# Swapping side chains on a minibinder for receptor-type tyrosine-protein phosphatase S

The target, a fibronectin type-III domain of receptor-type tyrosine-protein phosphatase S: SPKNFKVKMIMKTSVLLSWEFPDNYNSPTPYKIQYNGLTLDVDGRTTKKLITHLKPHTFYNFVLTNRGSSLGGLQQTVTAWTAFN

The starting 68-residue minibinder: MSIAEQIEEQLRFLDEDDDEVLRSSRRSLRRRLRRVRARPPRSRREFRAAKAELGRLFRATLQALLAQ

Backbone model:
Amino acid sequence: SPKNFKVKMIMKTSVLLSWEFPDNYNSPTPYKIQYNGLTLDVDGRTTKKLITHLKPHTFYNFVLTNRGSSLGGLQQTVTAWTAFN
Amino acid sequence: MSIAEQIEEQLRFLDEDDDEVLRSSRRSLRRRLRRVRARPPRSRREFRAAKAELGRLFRATLQALLAQ
Repeated sequence: SPKNFKVKMIMKTSVLLSWEFPDNYNSPTPYKIQYNGLTLDVDGRTTKKLITHLKPHTFYNFVLTNRGSSLGGLQQTVTAWTAFN
Repeated sequence: MSIAEQIEEQLRFLDEDDDEVLRSSRRSLRRRLRRVRARPPRSRREFRAAKAELGRLFRATLQALLAQ
């Protein structure tokens, strides 16, 4: 599983999220990020994702999981308020 | 929300990350906070200009982070 899932930067309509590769990460697996009822597929070889087209000054909850995993065991969550215009 | 409050909020968020781009942006934000506290915007025009300047800094920071 990825580790240290965090919000790297907050803008008015976008949020940069980041994470780190798991220890002993020999066979990268794809991830997904879920927020506001949406799901984004994320390449397991990456450590950051810019989320765009968000509403200003709006609360979002972002969940990072392995795409192939069952829900409930290996999720990380971060929250953010997007900035004012 | 005042310009000073917006800068203070962003600094709290960025404070614990030791990324070099973010350290530079924090220094710039601290300089701006000092200037804004010394002379807050006194009109809607000055407020909009200050807000636009802050937006440019944030976008430049984002672009630098994405280029890493």

The target site combined a hydrophobic strand surface (V7, M9, I10, L16, L50) with three lysines (K6, K8, K48), the loop residue M11 and the stretch from W81 to F84. The binder laid its third helix against M9, L16 and L50, while its loop aspartates D17 and D19 paired with target K8. All structures and effects on binding were predicted from computer models, not measured.

## Trial 1

Together, L62Y and L66Y in helix 3 were predicted to destabilize the complex severely. Both leucines had rested on target L50, with L62 also reaching L16. The variant had no reliable pose, perhaps because two bulky, hydroxyl-bearing rings fitted this hydrophobic patch poorly.

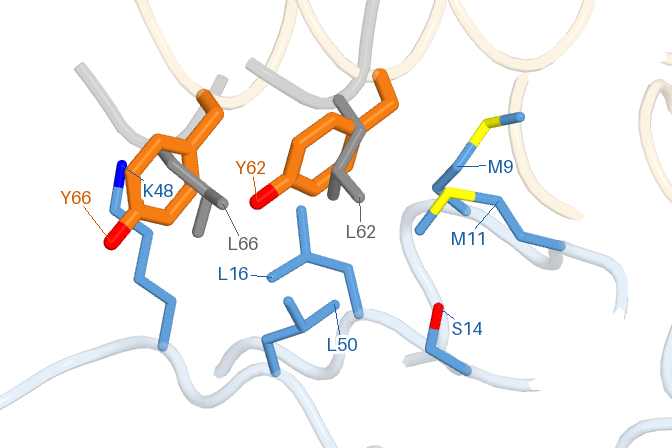
L62Y and L66Y near target L16, K48 and L50, with old side chains gray, new ones orange and target residues blue. Here and below, any dashes link polar atoms that lie close in one sampled model; the description keeps to bonds found in a majority of the models.

## Trial 2

With Q10F in helix 1 and K51Y in helix 3, the modelled interaction got much weaker. Binder Q10 had grazed target M9 and I10, and K51 had hydrogen-bonded to the backbone of target N85. No convincing complex emerged to show which aromatic ring was responsible.

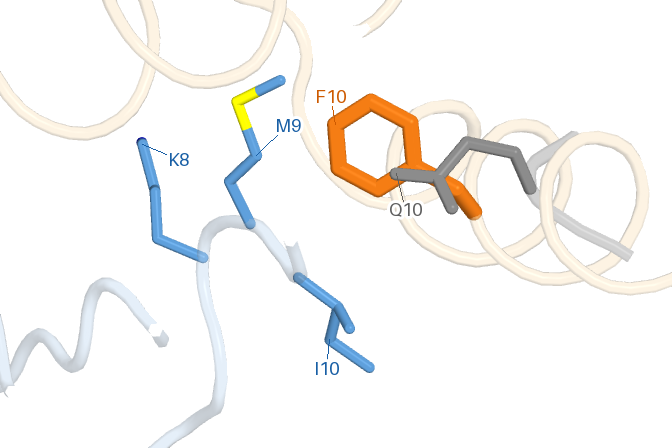
Q10F, laid onto the earlier pose, beside target K8, M9 and I10.

## Trial 3

The loop swap D19K, paired with F58Q in helix 3, greatly weakened the modelled interaction. D19 had formed a salt bridge with target K8, and F58 had covered target M9. The binder's placement became uncertain, possibly through repulsion between lysines, lost hydrophobic contact, or both.

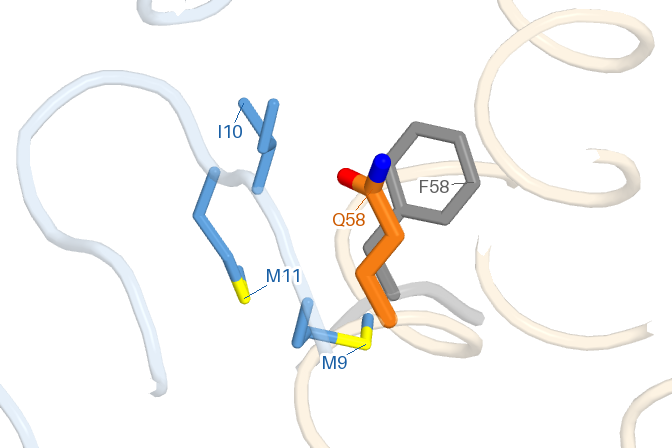
F58Q beside target M9, I10 and M11.

## Trial 4

L22W in helix 2 was predicted to destabilize the complex. Leucine had leaned against target K8, whereas tryptophan touched both K8 and M9. The contacts did not explain the loss, but they showed that touching more of the target need not help.

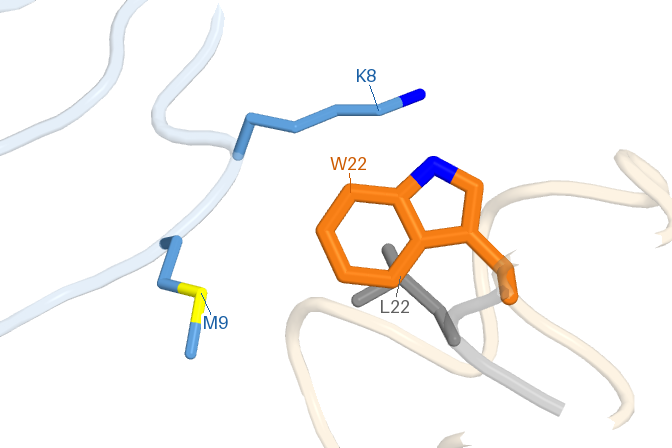
L22W beside target K8 and M9.

## Trial 5

I7L in helix 1 was predicted to stabilize the complex, and the variant became the current lead. Neither side chain had a steady target contact. Elsewhere, binder Q10 gained a hydrogen bond to the backbone of target K8, while M1 left target F84 and D17 lost its salt bridge to target K6. The benefit was presumably indirect, perhaps through altered helix packing.

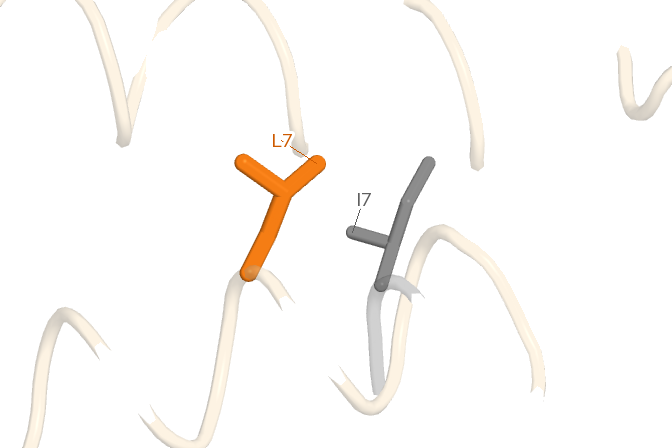
I7L, with no target residue near enough to draw.

## Trial 6

The modelled interaction became far weaker than the current lead's with D17T in the loop and R59K in helix 3. D17 had paired with target K8, while R59 had only brushed target M11. Losing the negative charge was a plausible cause, though no dependable pose was available to check.

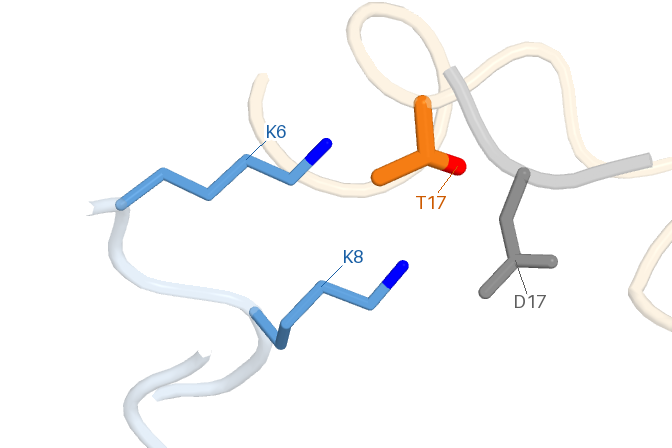
D17T beside target K6 and K8.

## Trial 7

Q6E in helix 1 and E16D in the loop weakened the modelled interaction. Position 6 lost a faint contact with target A83, and position 16 its salt bridge with target K6, possibly because aspartate has a shorter reach. Binder D17 picked up K6, and Q10 moved its hydrogen bond from target K8 to I10, evidently without compensating.

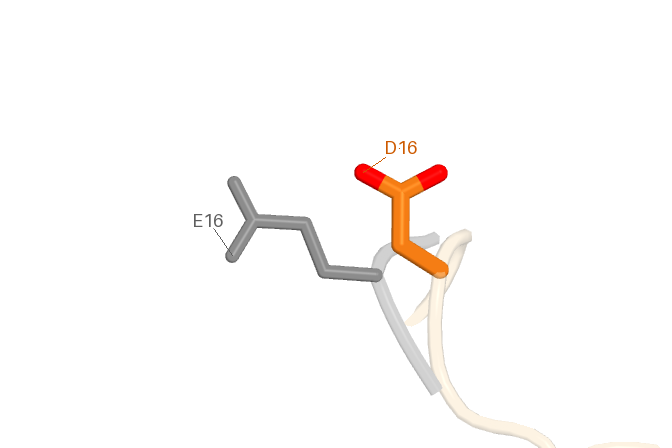
E16D, with the old binder laid onto the new pose and no target residue near enough to draw.

## Trial 8

F13G in helix 1 and K51G in helix 3 strengthened the modelled interaction, and both joined I7L in the current lead. F13 had lain across target V7 through I10, with a backbone hydrogen bond to K8. G13 instead bonded backbone to backbone with I10, while G51 gave up the contact with target N85.

Binder E9 now touched target A83, and E9 and R12 hydrogen-bonded to the backbones of target F84 and W81, respectively. Q10 lost target K8 and M9, and L62 lost target L16. Removing the ring may have let helix 1 settle closer, although neither swap was tested alone.

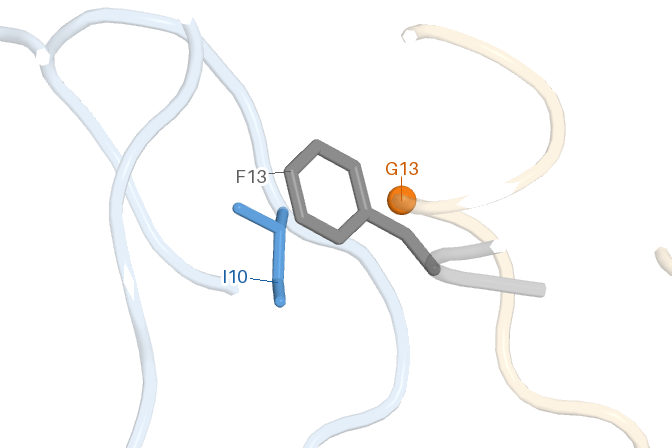
F13G beside target I10, with the old binder laid onto the new pose.

## Trial 9

A large destabilization was predicted for G13N with D19W. G13 had bonded to the backbone of target I10, and D19 had held target K8. The variant found no clear pose: asparagine may have crowded the close backbone approach, and tryptophan could not supply a salt bridge.

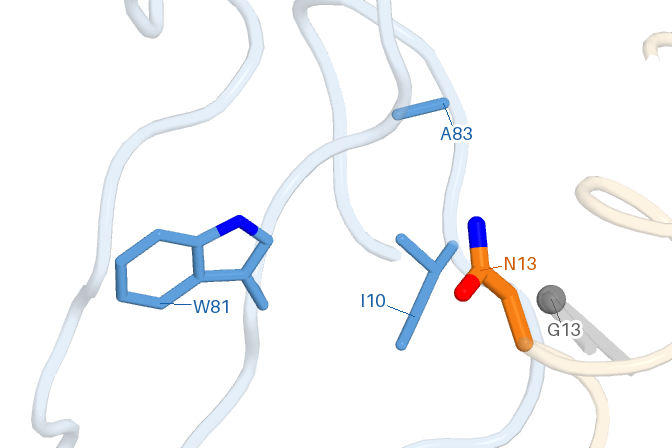
G13N, laid onto the earlier pose, near target I10, W81 and A83.

## Trial 10

L62E and L65F in helix 3 made the modelled interaction much weaker. Position 62 traded packing against target M9, M11 and L50 for a hydrogen bond to S14. F65 touched target L16, K48 and L50, but lost K8, M9 and the backbone bond to K48. The binder shifted, and despite new contacts elsewhere, its E9 and R12 let go. This patch seemed to prefer the leucines.

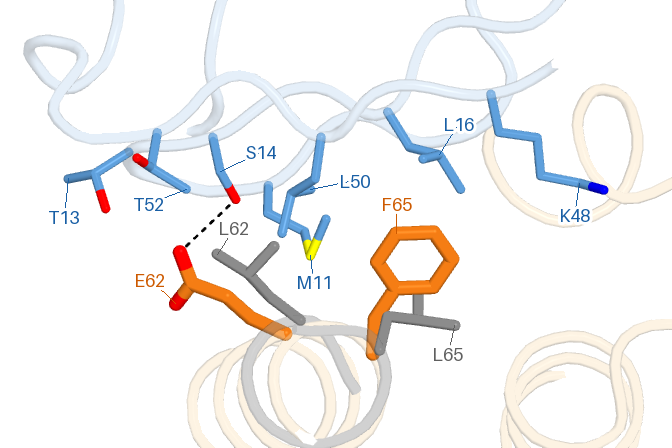
L62E and L65F near target S14, L16, K48 and L50, with the old binder laid onto the new pose.

## Trial 11

At the end of helix 3, L66Y and A67Q were predicted to destabilize the complex sharply. The backbone of L66 had hydrogen-bonded to target K48, which A67 only skimmed. As in trial 1, a variant carrying Y66 could not be placed reliably, casting suspicion on tyrosine without isolating it.

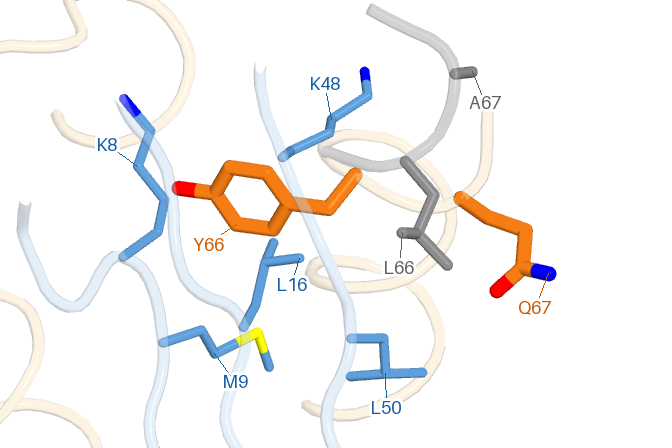
L66Y and A67Q, laid onto the earlier pose, near target L16, K48 and L50.

## Trial 12

The modelled interaction weakened greatly with T61Y and L62V in helix 3. Both original residues had contacted target M9, and L62 also met M11 and L50. No trustworthy pose resulted; tyrosine may have been too large, or branched valine too short and ill suited to a helix.

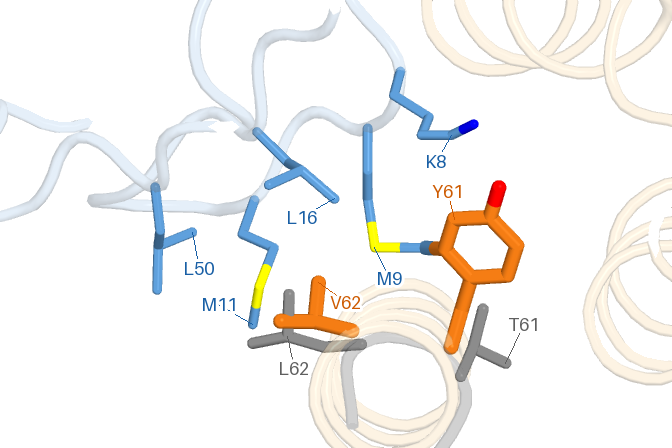
T61Y and L62V near target M9, M11, L16 and L50.

## Trial 13

L7I and F58E were predicted to stabilize the complex, and both entered the current lead. Position 7 returned to isoleucine, still without a steady target contact. F58 had touched target M9 and M11, whereas E58 kept only M11, and binder L62 regained target L16. Glutamate might suit a lysine-rich site, but it formed no salt bridge, and neither swap could be credited alone.

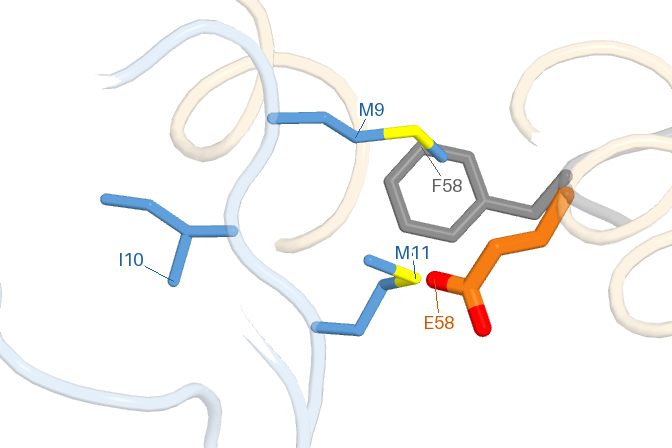
F58E beside target M9, I10 and M11.

## Trial 14

On its own, R12D in helix 1 left the modelled interaction far weaker. Arginine had hydrogen-bonded to the backbone of target W81. Short, negative aspartate probably could not replace that long hydrogen-bond donor, and the binder's position became uncertain.

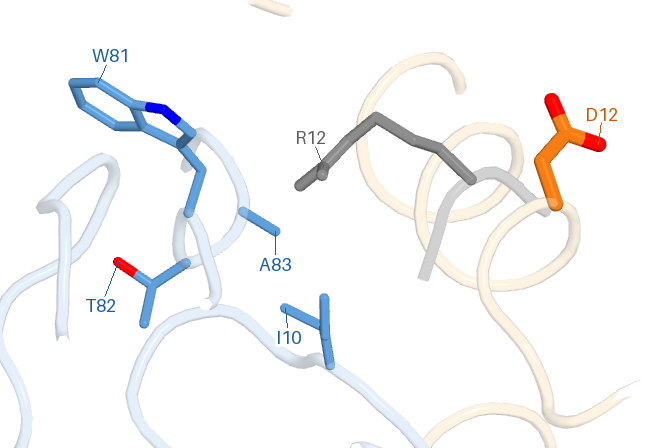
R12D, laid onto the earlier pose, near target W81, T82 and A83.

## Trial 15

L66A was predicted to destabilize the complex greatly. Alanine kept the backbone hydrogen bond to target K48, yet binder E9 and R12 lost theirs to target F84 and W81. The local contacts did not explain this distant effect.

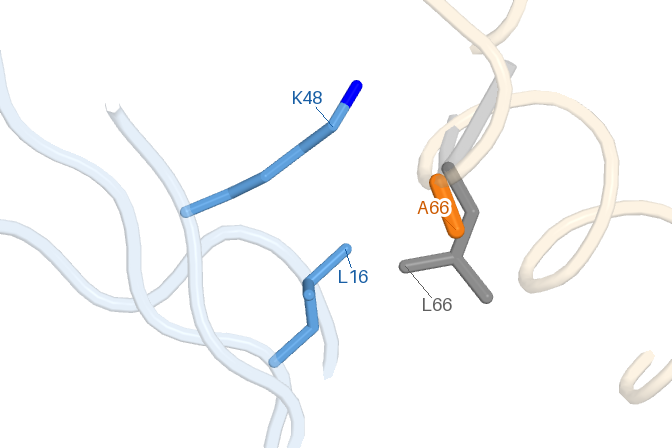
L66A beside target L16 and K48.

## Trial 16

With G13L, the modelled interaction got much weaker. Leucine rested against target I10, but the backbone bond to it vanished, as did the contacts of binder E9 and R12 with target W81, A83 and F84. As with asparagine and the original phenylalanine, a side chain here may have obstructed the approach of helix 1.

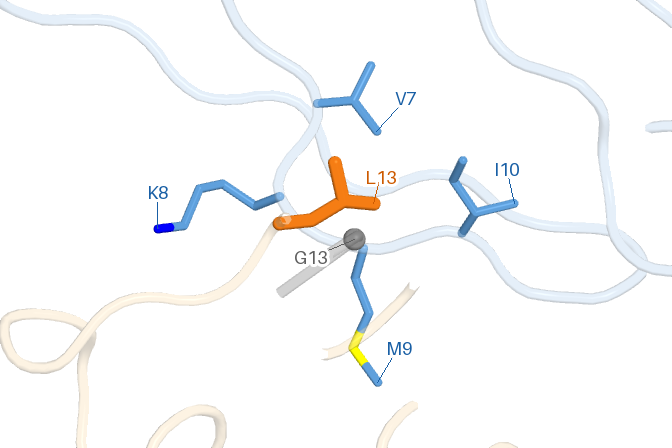
G13L near target V7, K8, M9 and I10, with the old binder laid onto the new pose.

## Trial 17

Combining D19N with E58F brought a large predicted destabilization. D19 had formed a salt bridge with target K8, and E58 had touched target M11; the variant had no credible pose. Since earlier leads had accommodated F58, the lost charge at position 19 was the likelier cause.

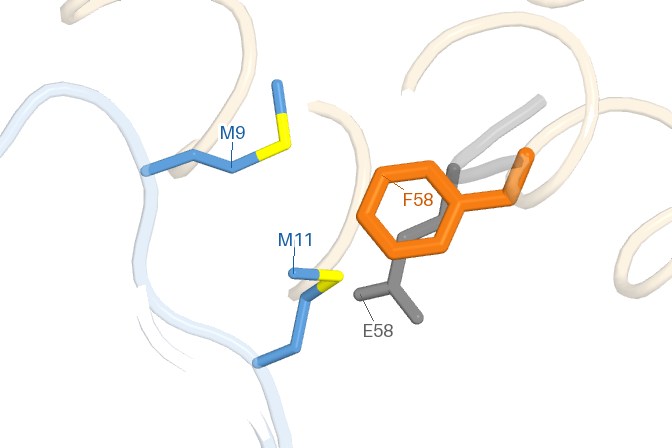
E58F beside target M9 and M11.

## Trial 18

The loop swaps L14I and D19M weakened the modelled interaction sharply. I14 kept the contact with target M9, but M19 lost the salt bridge and scarcely reached target K8. The binder shifted, separating L62 from target L16 and breaking the hydrogen bonds of R12 to target W81 and L65 to target K48. Again, removing the aspartate was a plausible cause.

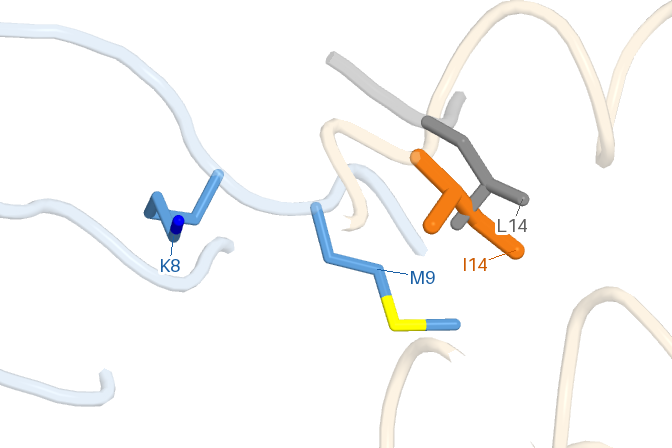
L14I beside target K8 and M9.

## What this target wants

The best design came from trial 13. It differed from the start by F13G, K51G and F58E, and its modelled interaction was far stronger, with a confidently predicted interface.

Its sequence: MSIAEQIEEQLRGLDEDDDEVLRSSRRSLRRRLRRVRARPPRSRREFRAAGAELGRLERATLQALLAQ

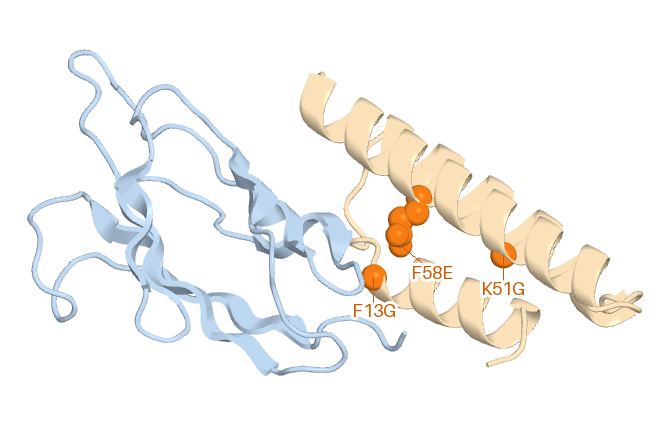
The final complex, with the target pale blue, the binder pale orange and side chains that differ from the start as orange spheres.

In helix 1, the predictions favored glycine at position 13, bonded backbone to backbone with target I10, and the long polar side chains of E9 and R12 reaching target F84 and W81. In the following loop, they favored acids facing target K6 and K8, supplied by D15, D17 and D19. In helix 3, they favored T61 and leucines at 62 and 65 over the hydrophobic patch around target M9 and L16, with glutamate accepted at 58 and leucine kept at 66, where the backbone met target K48.

They disfavored leucine at binder position 13, aspartate at 12, tryptophan at 22 and alanine at 66. Variants that removed loop acids or put aromatic rings at 61, 62, 65 or 66 also fared poorly, though that evidence came only from paired swaps.